Biochemist: The target is the acyl carrier protein from Streptomyces, possibly a single domain of it, and the binder is a 94-residue minibinder.
Target sequence: MTDAVFDTVRDCAVEVLQVAPDEVTEDAVFTEHLGATSLTLVELIMAIEEASGVDLPDTGVESVRTVRDACELVRGRL
Starting binder: SKARLLREFLEALLEDLGVDVEALYRLGQIYSRSWNRLAEAEVESEEEEEELFEEEFEEAVEAIEELFGSEDIVEVFRRKFELMKEEVRRERRQ

Co-folded model of the target and the binder:
Amino acid sequence: MTDAVFDTVRDCAVEVLQVAPDEVTEDAVFTEHLGATSLTLVELIMAIEEASGVDLPDTGVESVRTVRDACELVRGRL
Amino acid sequence: SKARLLREFLEALLEDLGVDVEALYRLGQIYSRSWNRLAEAEVESEEEEEELFEEEFEEAVEAIEELFGSEDIVEVFRRKFELMKEEVRRERRQ
């Protein structure tokens, strides 16, 4: 219920990808379900890095497909 | 806003030069770091502000050259850095 990492990732996705909050589920695929492109996915990962305060230098855009992937990336750096 | 300028920088890199996603991410990080340094700096005069802009530009260009060795990338960064300076000044006023 109270998942701060998920909330952060969802808020960033809503802002960057212009999607509704209820579209952002853990299984959602950024490109297929949320309309992300290579450009907006890079923008999103940077927004998540800034909002979460973690440094994500070892991850490329290629390592993140789903919302869950993004959450796990952040959690692994906490 | 920072978000809009960052998007425009990334778009220019992709559209003008066709850089790959790893390059987009690294260059986006450099641009974002420059923004943060300029926005967070405490400046007391226009002279101090201009010195800060010049120093940050040189430092960022050095990083870009070391990573990519590309005058084309530097030129895109130069153009977008000018926009960054204008926006930082604008946000300082309010």
Every structure and every verdict on binding here is computed, and no experiment stands behind any of them.

Trial 1 is N36K. N36 is on the binder's helix 2 and only grazes the target's E50. What does a lysine do there?

Structural biologist: Predicted binding is unchanged, so the starting design remains the best design so far. K36 makes no lasting contact with the target. Opposite charge alone probably isn't enough here, since the lysine doesn't settle against E50.

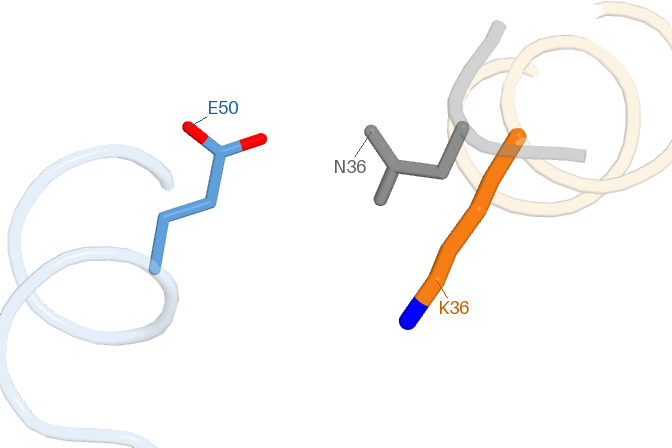
Close-up of N36K on the binder, with the old side chain in gray, the new one in orange and the target's E50 in blue. Here and below, any dashes link polar atoms that lie close in one sampled model; the discussion ignores those that don't recur across predictions.

Biochemist: Trial 2 is L17P, on helix 1. L17 has no steady contact with the target. Does proline matter at a position like that?

Structural biologist: The score barely moves, and the mutation is not kept. P17 doesn't touch the target either. Proline often disturbs helices, but no such penalty shows in this prediction, and the contacts can't say why.

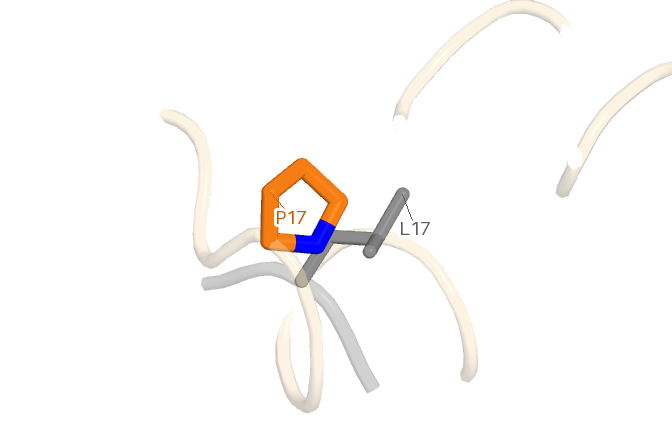
Close-up of L17P on the binder, where no target residue is close enough to be drawn.

Biochemist: Trial 3 pairs V21I with Y25D, both on helix 2. V21 packs against the target's V61, while Y25 lies against V42, I45 and M46. How does the pair fare?

Structural biologist: It is inferior by the score, and the starting design stands. The model no longer gives a binding pose worth trusting, so new contacts can't be read. An acidic side chain is a poor match for the nonpolar residues Y25 covers, which makes Y25D a plausible culprit, but the trial doesn't separate the two mutations.

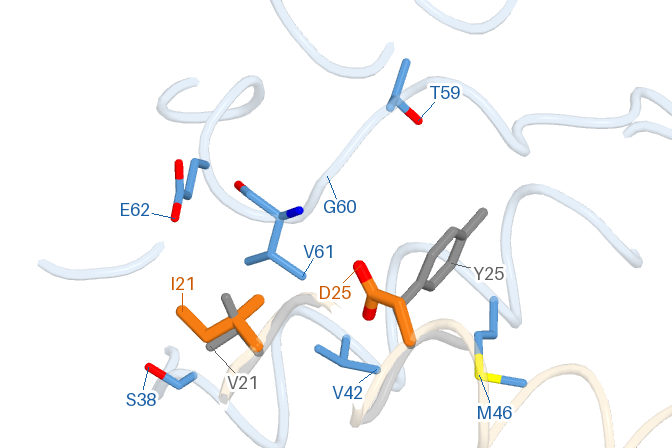
Close-up of V21I and Y25D laid onto the earlier design's pose, with the target's S38, V42, M46, T59, G60, V61 and E62.

Biochemist: Trial 4 is A3R + G28Y. A3, on helix 1, brushes the target's E43, and G28, on helix 2, brushes M46. Both side chains grow a great deal.

Structural biologist: The pair is predicted to destabilize the complex, so neither mutation is carried forward. Again the predicted pose is too uncertain to interpret. The bulk of tyrosine may be hard to fit where glycine sat, but the arginine changed at the same time and can't be cleared from this result.

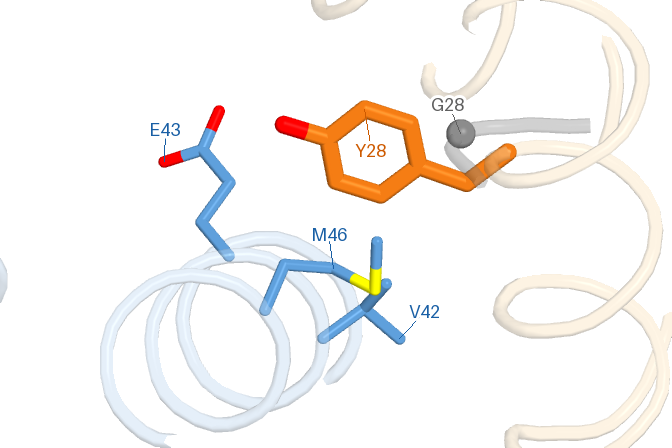
Close-up of G28Y on the binder, with the target's V42, E43 and M46.

Biochemist: Trial 5 is L14A, on helix 1. L14 makes only a slight contact with the target's L39. Is its size important?

Structural biologist: The modelled interaction gets much weaker, and L14 stays. No reliable pose comes with A14. Alanine offers far less nonpolar surface, which fits the direction of the change, but one slight contact doesn't account for so large a loss.

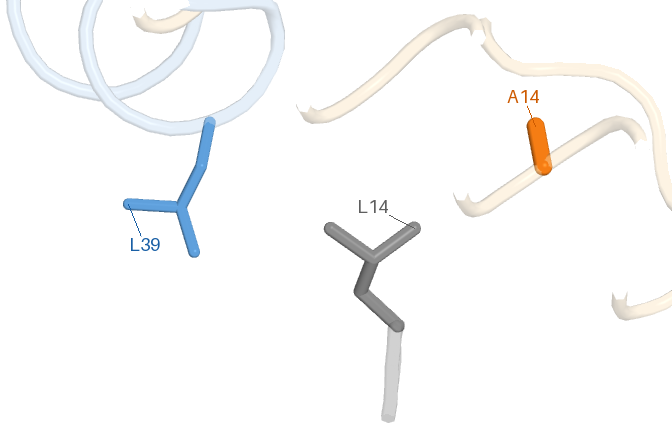
Close-up of L14A laid onto the earlier design's pose, with the target's L39.

Biochemist: Trial 6 is Q29Y, on helix 2. Q29 lightly touches the target's M46 and E49. What does an aromatic side chain find there?

Structural biologist: It finds no net change in predicted binding, and Q29 is retained. Y29 forms a hydrogen bond to the target's D55. That new contact may do little more than replace the light touches the glutamine had.

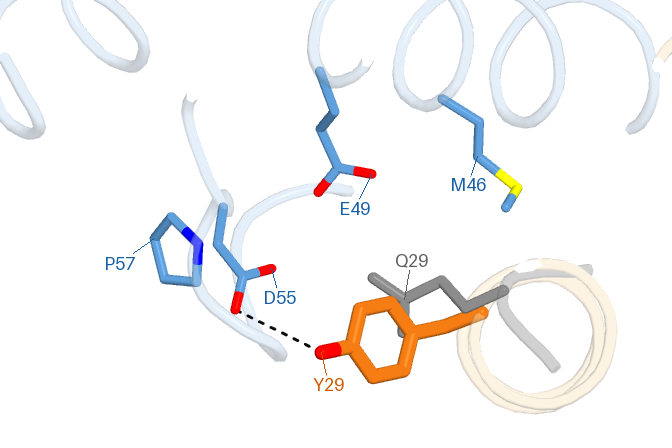
Close-up of Q29Y on the binder, with the target's M46, E49, D55 and P57.

Biochemist: Trial 7 joins V21T to A63E. V21 packs on the target's V61, and A63, on the binder's helix 3, has no steady contact with the target.

Structural biologist: By the score the pair is level with the best design so far, which doesn't change. T21 lightly touches the target's S38, V42 and V61, and E63 reaches nothing. Threonine is close to valine in size, which may be why the swap is tolerated, though only the pair was scored.

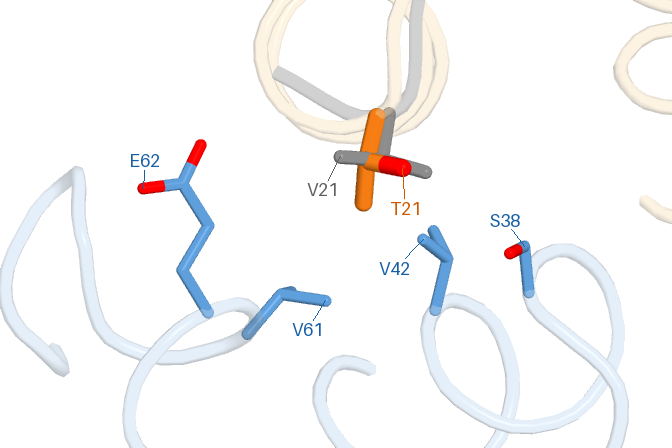
Close-up of V21T on the binder, with the target's S38, V42, V61 and E62.

Biochemist: Trial 8 returns to position 29 with Q29K. The glutamine still has only its light contacts with the target's M46 and E49. What does a positive charge do?

Structural biologist: Predicted binding is improved, and Q29K becomes part of the best design so far. K29 forms a salt bridge with the target's E49, although V21 loses its packing on V61. Pairing a positive side chain with an acidic one is the likely source of the gain.

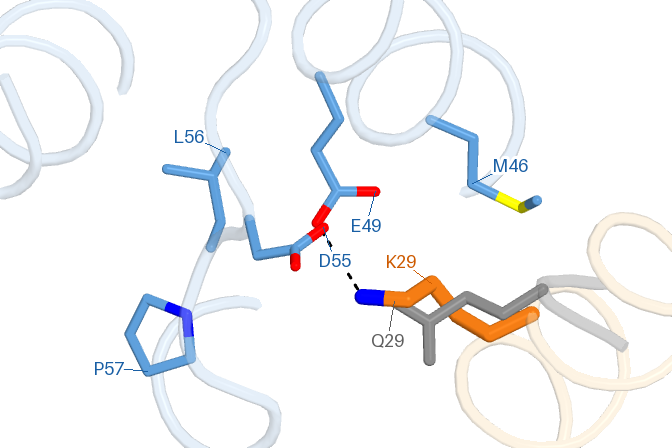
Close-up of Q29K on the binder, with the target's M46, E49, D55, L56 and P57.

Biochemist: With K29 in place, trial 9 is E49L. This is the binder's own E49, on helix 3, with no steady contact with the target.

Structural biologist: The score stays where it was, and the binder keeps its glutamate. L49 doesn't reach the target either, so a swap from charged to nonpolar probably has nothing to act on at this interface.

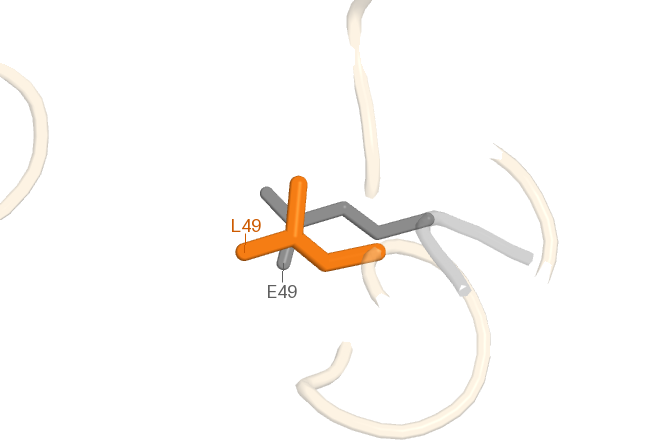
Close-up of E49L on the binder, where no target residue is close enough to be drawn.

Biochemist: Trial 10 is L14F. In the current best, L14 packs on the target's L39. Alanine was too small at this position, so is phenylalanine a better filler?

Structural biologist: No, the modelled interaction gets weaker, and L14 stays. F14 has no steady contact with the target, and the packing on L39 is gone. The larger, aromatic side chain probably doesn't fit the space leucine uses.

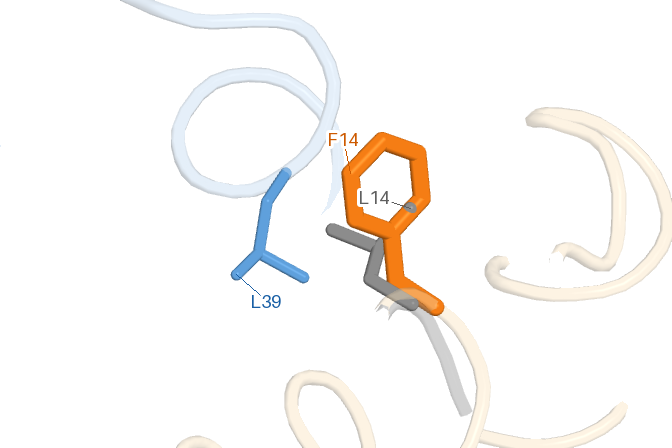
Close-up of L14F on the binder, with the target's L39.

Biochemist: Trial 11 is R26G, on helix 2. R26 both packs on the target's D58 and forms a salt bridge with it. What happens when that side chain is removed?

Structural biologist: The change is predicted to destabilize the complex, so R26 is kept. G26 touches nothing steadily. Nearby, Y25 loses its packing on the target's E49 and its hydrogen bond to the backbone of L56. Glycine has no side chain to pair with D58, which is the simplest explanation.

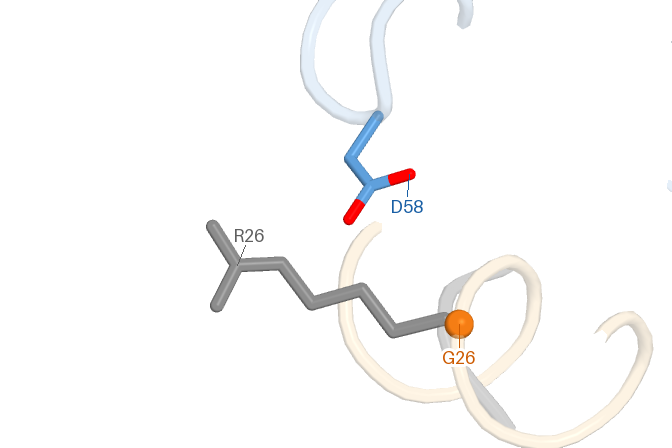
Close-up of R26G on the binder, with the target's D58.

Biochemist: Trial 12 is L10N + S32Q. L10, on helix 1, packs on the target's L39. S32, on helix 2, has slight contacts with M46 and E50.

Structural biologist: The pair is far inferior by the score, and both original residues stay. The model offers no dependable pose for it. Putting a polar asparagine where leucine met leucine is a likely problem, but S32Q came along with it, so the blame can't be assigned.

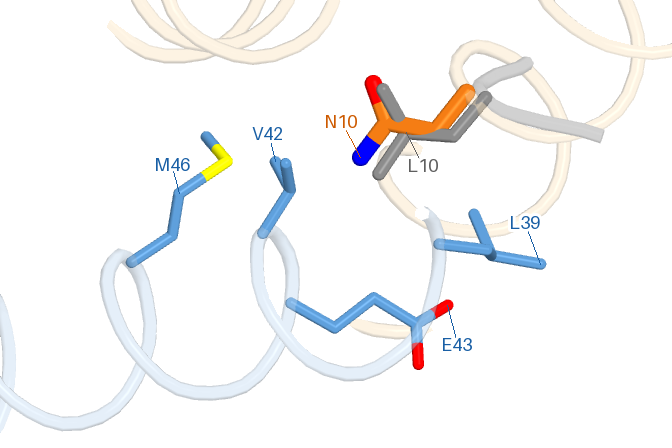
Close-up of L10N on the binder, with the target's L39, V42, E43 and M46.

Biochemist: Trial 13 is R7L, on helix 1. R7 packs on the target's E43 and forms a salt bridge with it. Could a nonpolar residue do as well by using L39 nearby?

Structural biologist: L7 does pack on L39, yet predicted binding is reduced and R7 remains. The salt bridge with E43 is lost. So are K2's salt bridge with the target's E50, L14's packing on L39 and Y25's packing on E49. The new nonpolar contact apparently doesn't repay the lost charge pairing.

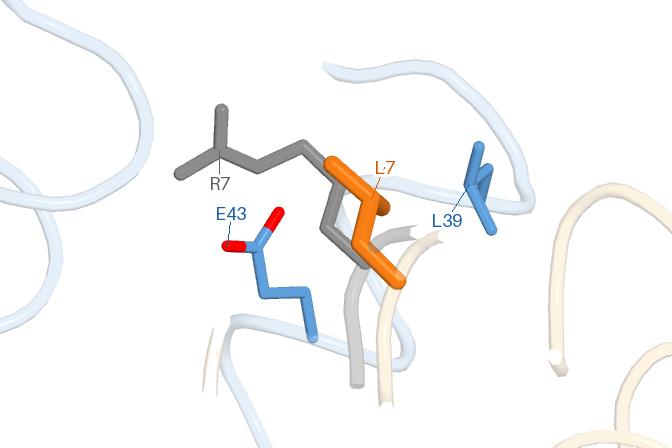
Close-up of R7L on the binder, with the target's L39 and E43.

Biochemist: Trial 14 combines two mutations seen before, E49L + A63E, both on the binder's helix 3. Neither original residue has a steady contact with the target.

Structural biologist: Together they leave predicted binding unchanged, and neither is adopted. L49 and E63 also stay clear of the target, which probably explains the flat result.

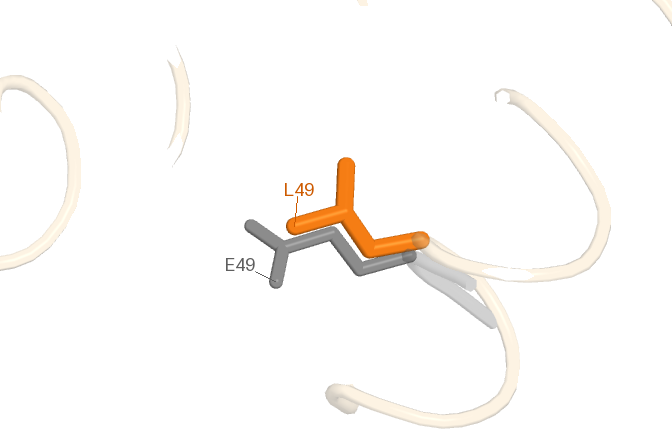
Close-up of E49L on the binder, where no target residue is close enough to be drawn.

Biochemist: Trial 15 reverses a charge on the same helix with E62R. The binder's E62 has no steady contact with the target. Does an arginine reach across?

Structural biologist: It doesn't, and the score is essentially the same, so the binder's E62 stays. Even on an acidic target, a positive charge probably needs to sit within reach to count.

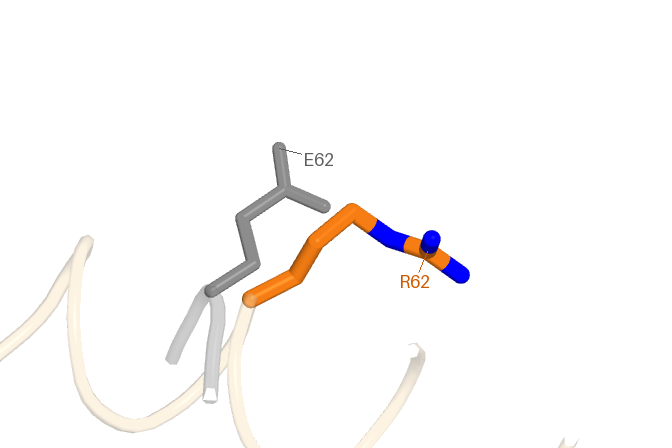
Close-up of E62R on the binder, where no target residue is close enough to be drawn.

Biochemist: Trial 16 is Y25L. In the current best, Y25 packs on the target's V42, I45, M46, E49, D58 and V61. It also hydrogen-bonds to E49 and to the backbone of L56. That is a lot to put at risk.

Structural biologist: Even so, the mutation is predicted to stabilize the complex, and L25 joins K29 in the best design so far. L25 keeps the packing on V42, I45, M46 and V61 but gives up both hydrogen bonds. Around it, V21 packs on V61 again, E22 packs on T59 and K29 packs on D58, while R26 loses its salt bridge with D58. A purely nonpolar side chain may simply suit this nonpolar patch better.

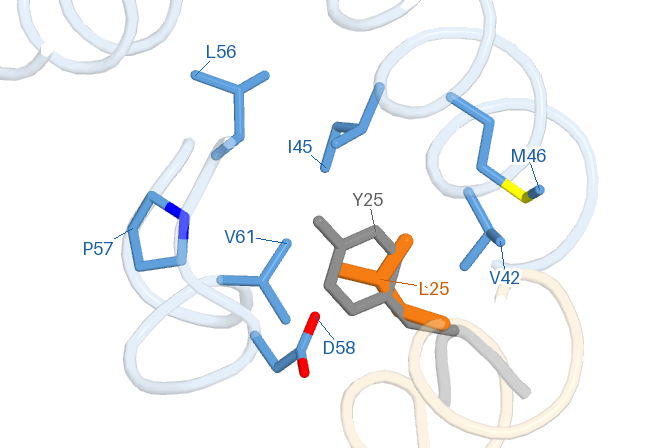
Close-up of Y25L on the binder, with the target's V42, I45, M46, L56, P57, D58 and V61.

Biochemist: Trial 17 is E11R, on helix 1. E11 packs on the target's L39. Does reversing its charge matter?

Structural biologist: There is no real difference by the score, and E11 stays. R11 packs on L39 just as the glutamate did, so the charge at this position seems to matter little.

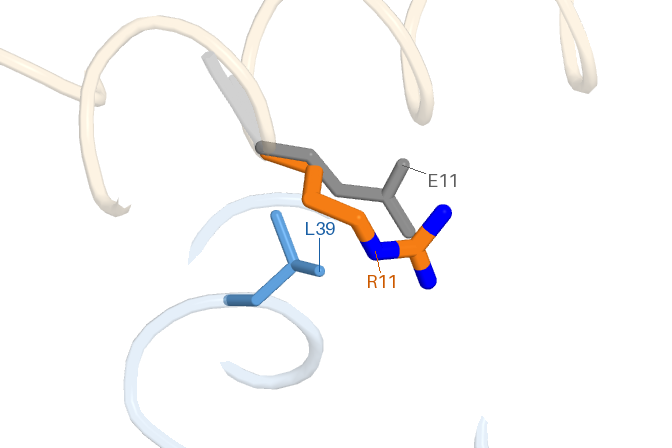
Close-up of E11R on the binder, with the target's L39.

Biochemist: Trial 18 brings back A3R, this time with G28A. A3 now has no steady contact with the target, and G28 lightly touches M46.

Structural biologist: This pair is superior by the score, and both mutations are carried forward. R3 forms salt bridges with the target's E15 and E50, and A28 packs on M46. In addition, V21 packs on the target's E62, R26 regains its salt bridge with D58, and K29 packs on M46. New charge pairs plus a small nonpolar contact are a reasonable explanation, but the two mutations aren't separated. Compared with trial 4, the result suggests that tyrosine at 28 was the greater problem, though the background has changed as well.

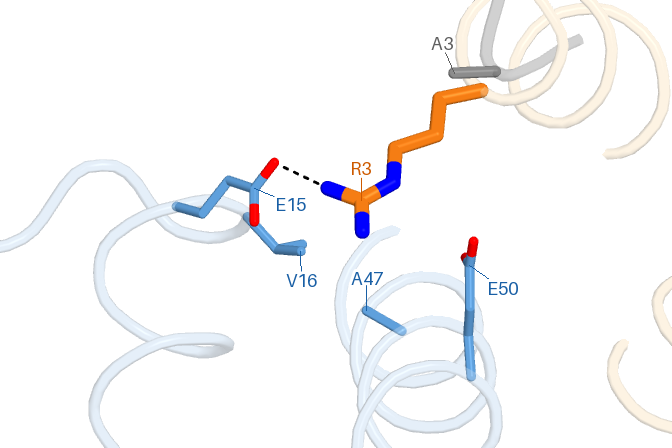
Close-up of A3R on the binder, with the target's E15, V16, A47 and E50.

Biochemist: Which design is the overall best, and how does it compare with the start?

Structural biologist: It is the one from trial 18, carrying A3R, Y25L, G28A and Q29K. Its predicted binding is far better than the starting design's, and its modelled interface is confident.
Final binder: SKRRLLREFLEALLEDLGVDVEALLRLAKIYSRSWNRLAEAEVESEEEEEELFEEEFEEAVEAIEELFGSEDIVEVFRRKFELMKEEVRRERRQ

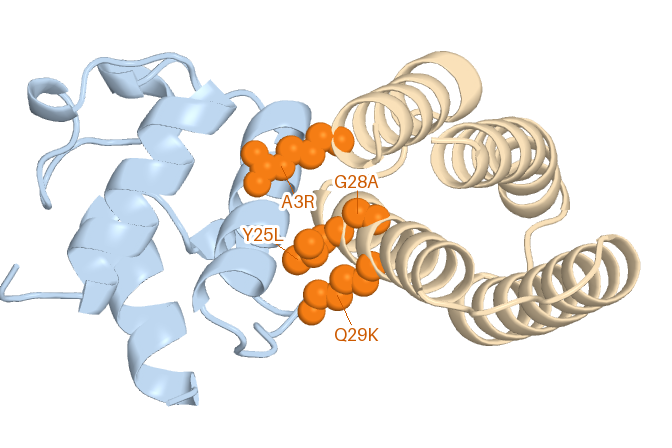
The whole final complex, with the target in pale blue, the binder in pale orange and the side chains that differ from the start as orange spheres.

Biochemist: What does this target want from a binder?

Structural biologist: The predictions favor a nonpolar core with positive charges around it. In the final model, L6, L10 and L14 on helix 1 and L24, L25 and A28 on helix 2 cover the target's L39, V42, I45, M46 and V61. Position 14 looks strict, because both the smaller alanine and the larger phenylalanine score worse than leucine. At 25, leucine is favored over tyrosine, and aspartate fares badly, though only alongside V21I. L10 is best left nonpolar, with the caution that L10N was tried only together with S32Q.

Biochemist: And the charges?

Structural biologist: The target's acidic residues favor arginine or lysine where the side chain can reach them. R26 meets D58, K29 meets E49, and R3 meets E15 and E50. R7 sits against E43, and replacing it with leucine costs predicted binding. The support for R3 is less direct, since it scores well with A28 and poorly with Y28. Small residues look safer than bulky ones at 28, with the same caveat.

Biochemist: Where is there freedom, and what should be avoided?

Structural biologist: Position 11 accepts either charge, and V21T is tolerated alongside A63E. Changes at 17, 36, 49 and 62 do little, so they are poor places to look for gains. What the predictions advise against is removing R7 or R26, resizing L14, or placing an acidic residue in the nonpolar patch around position 25.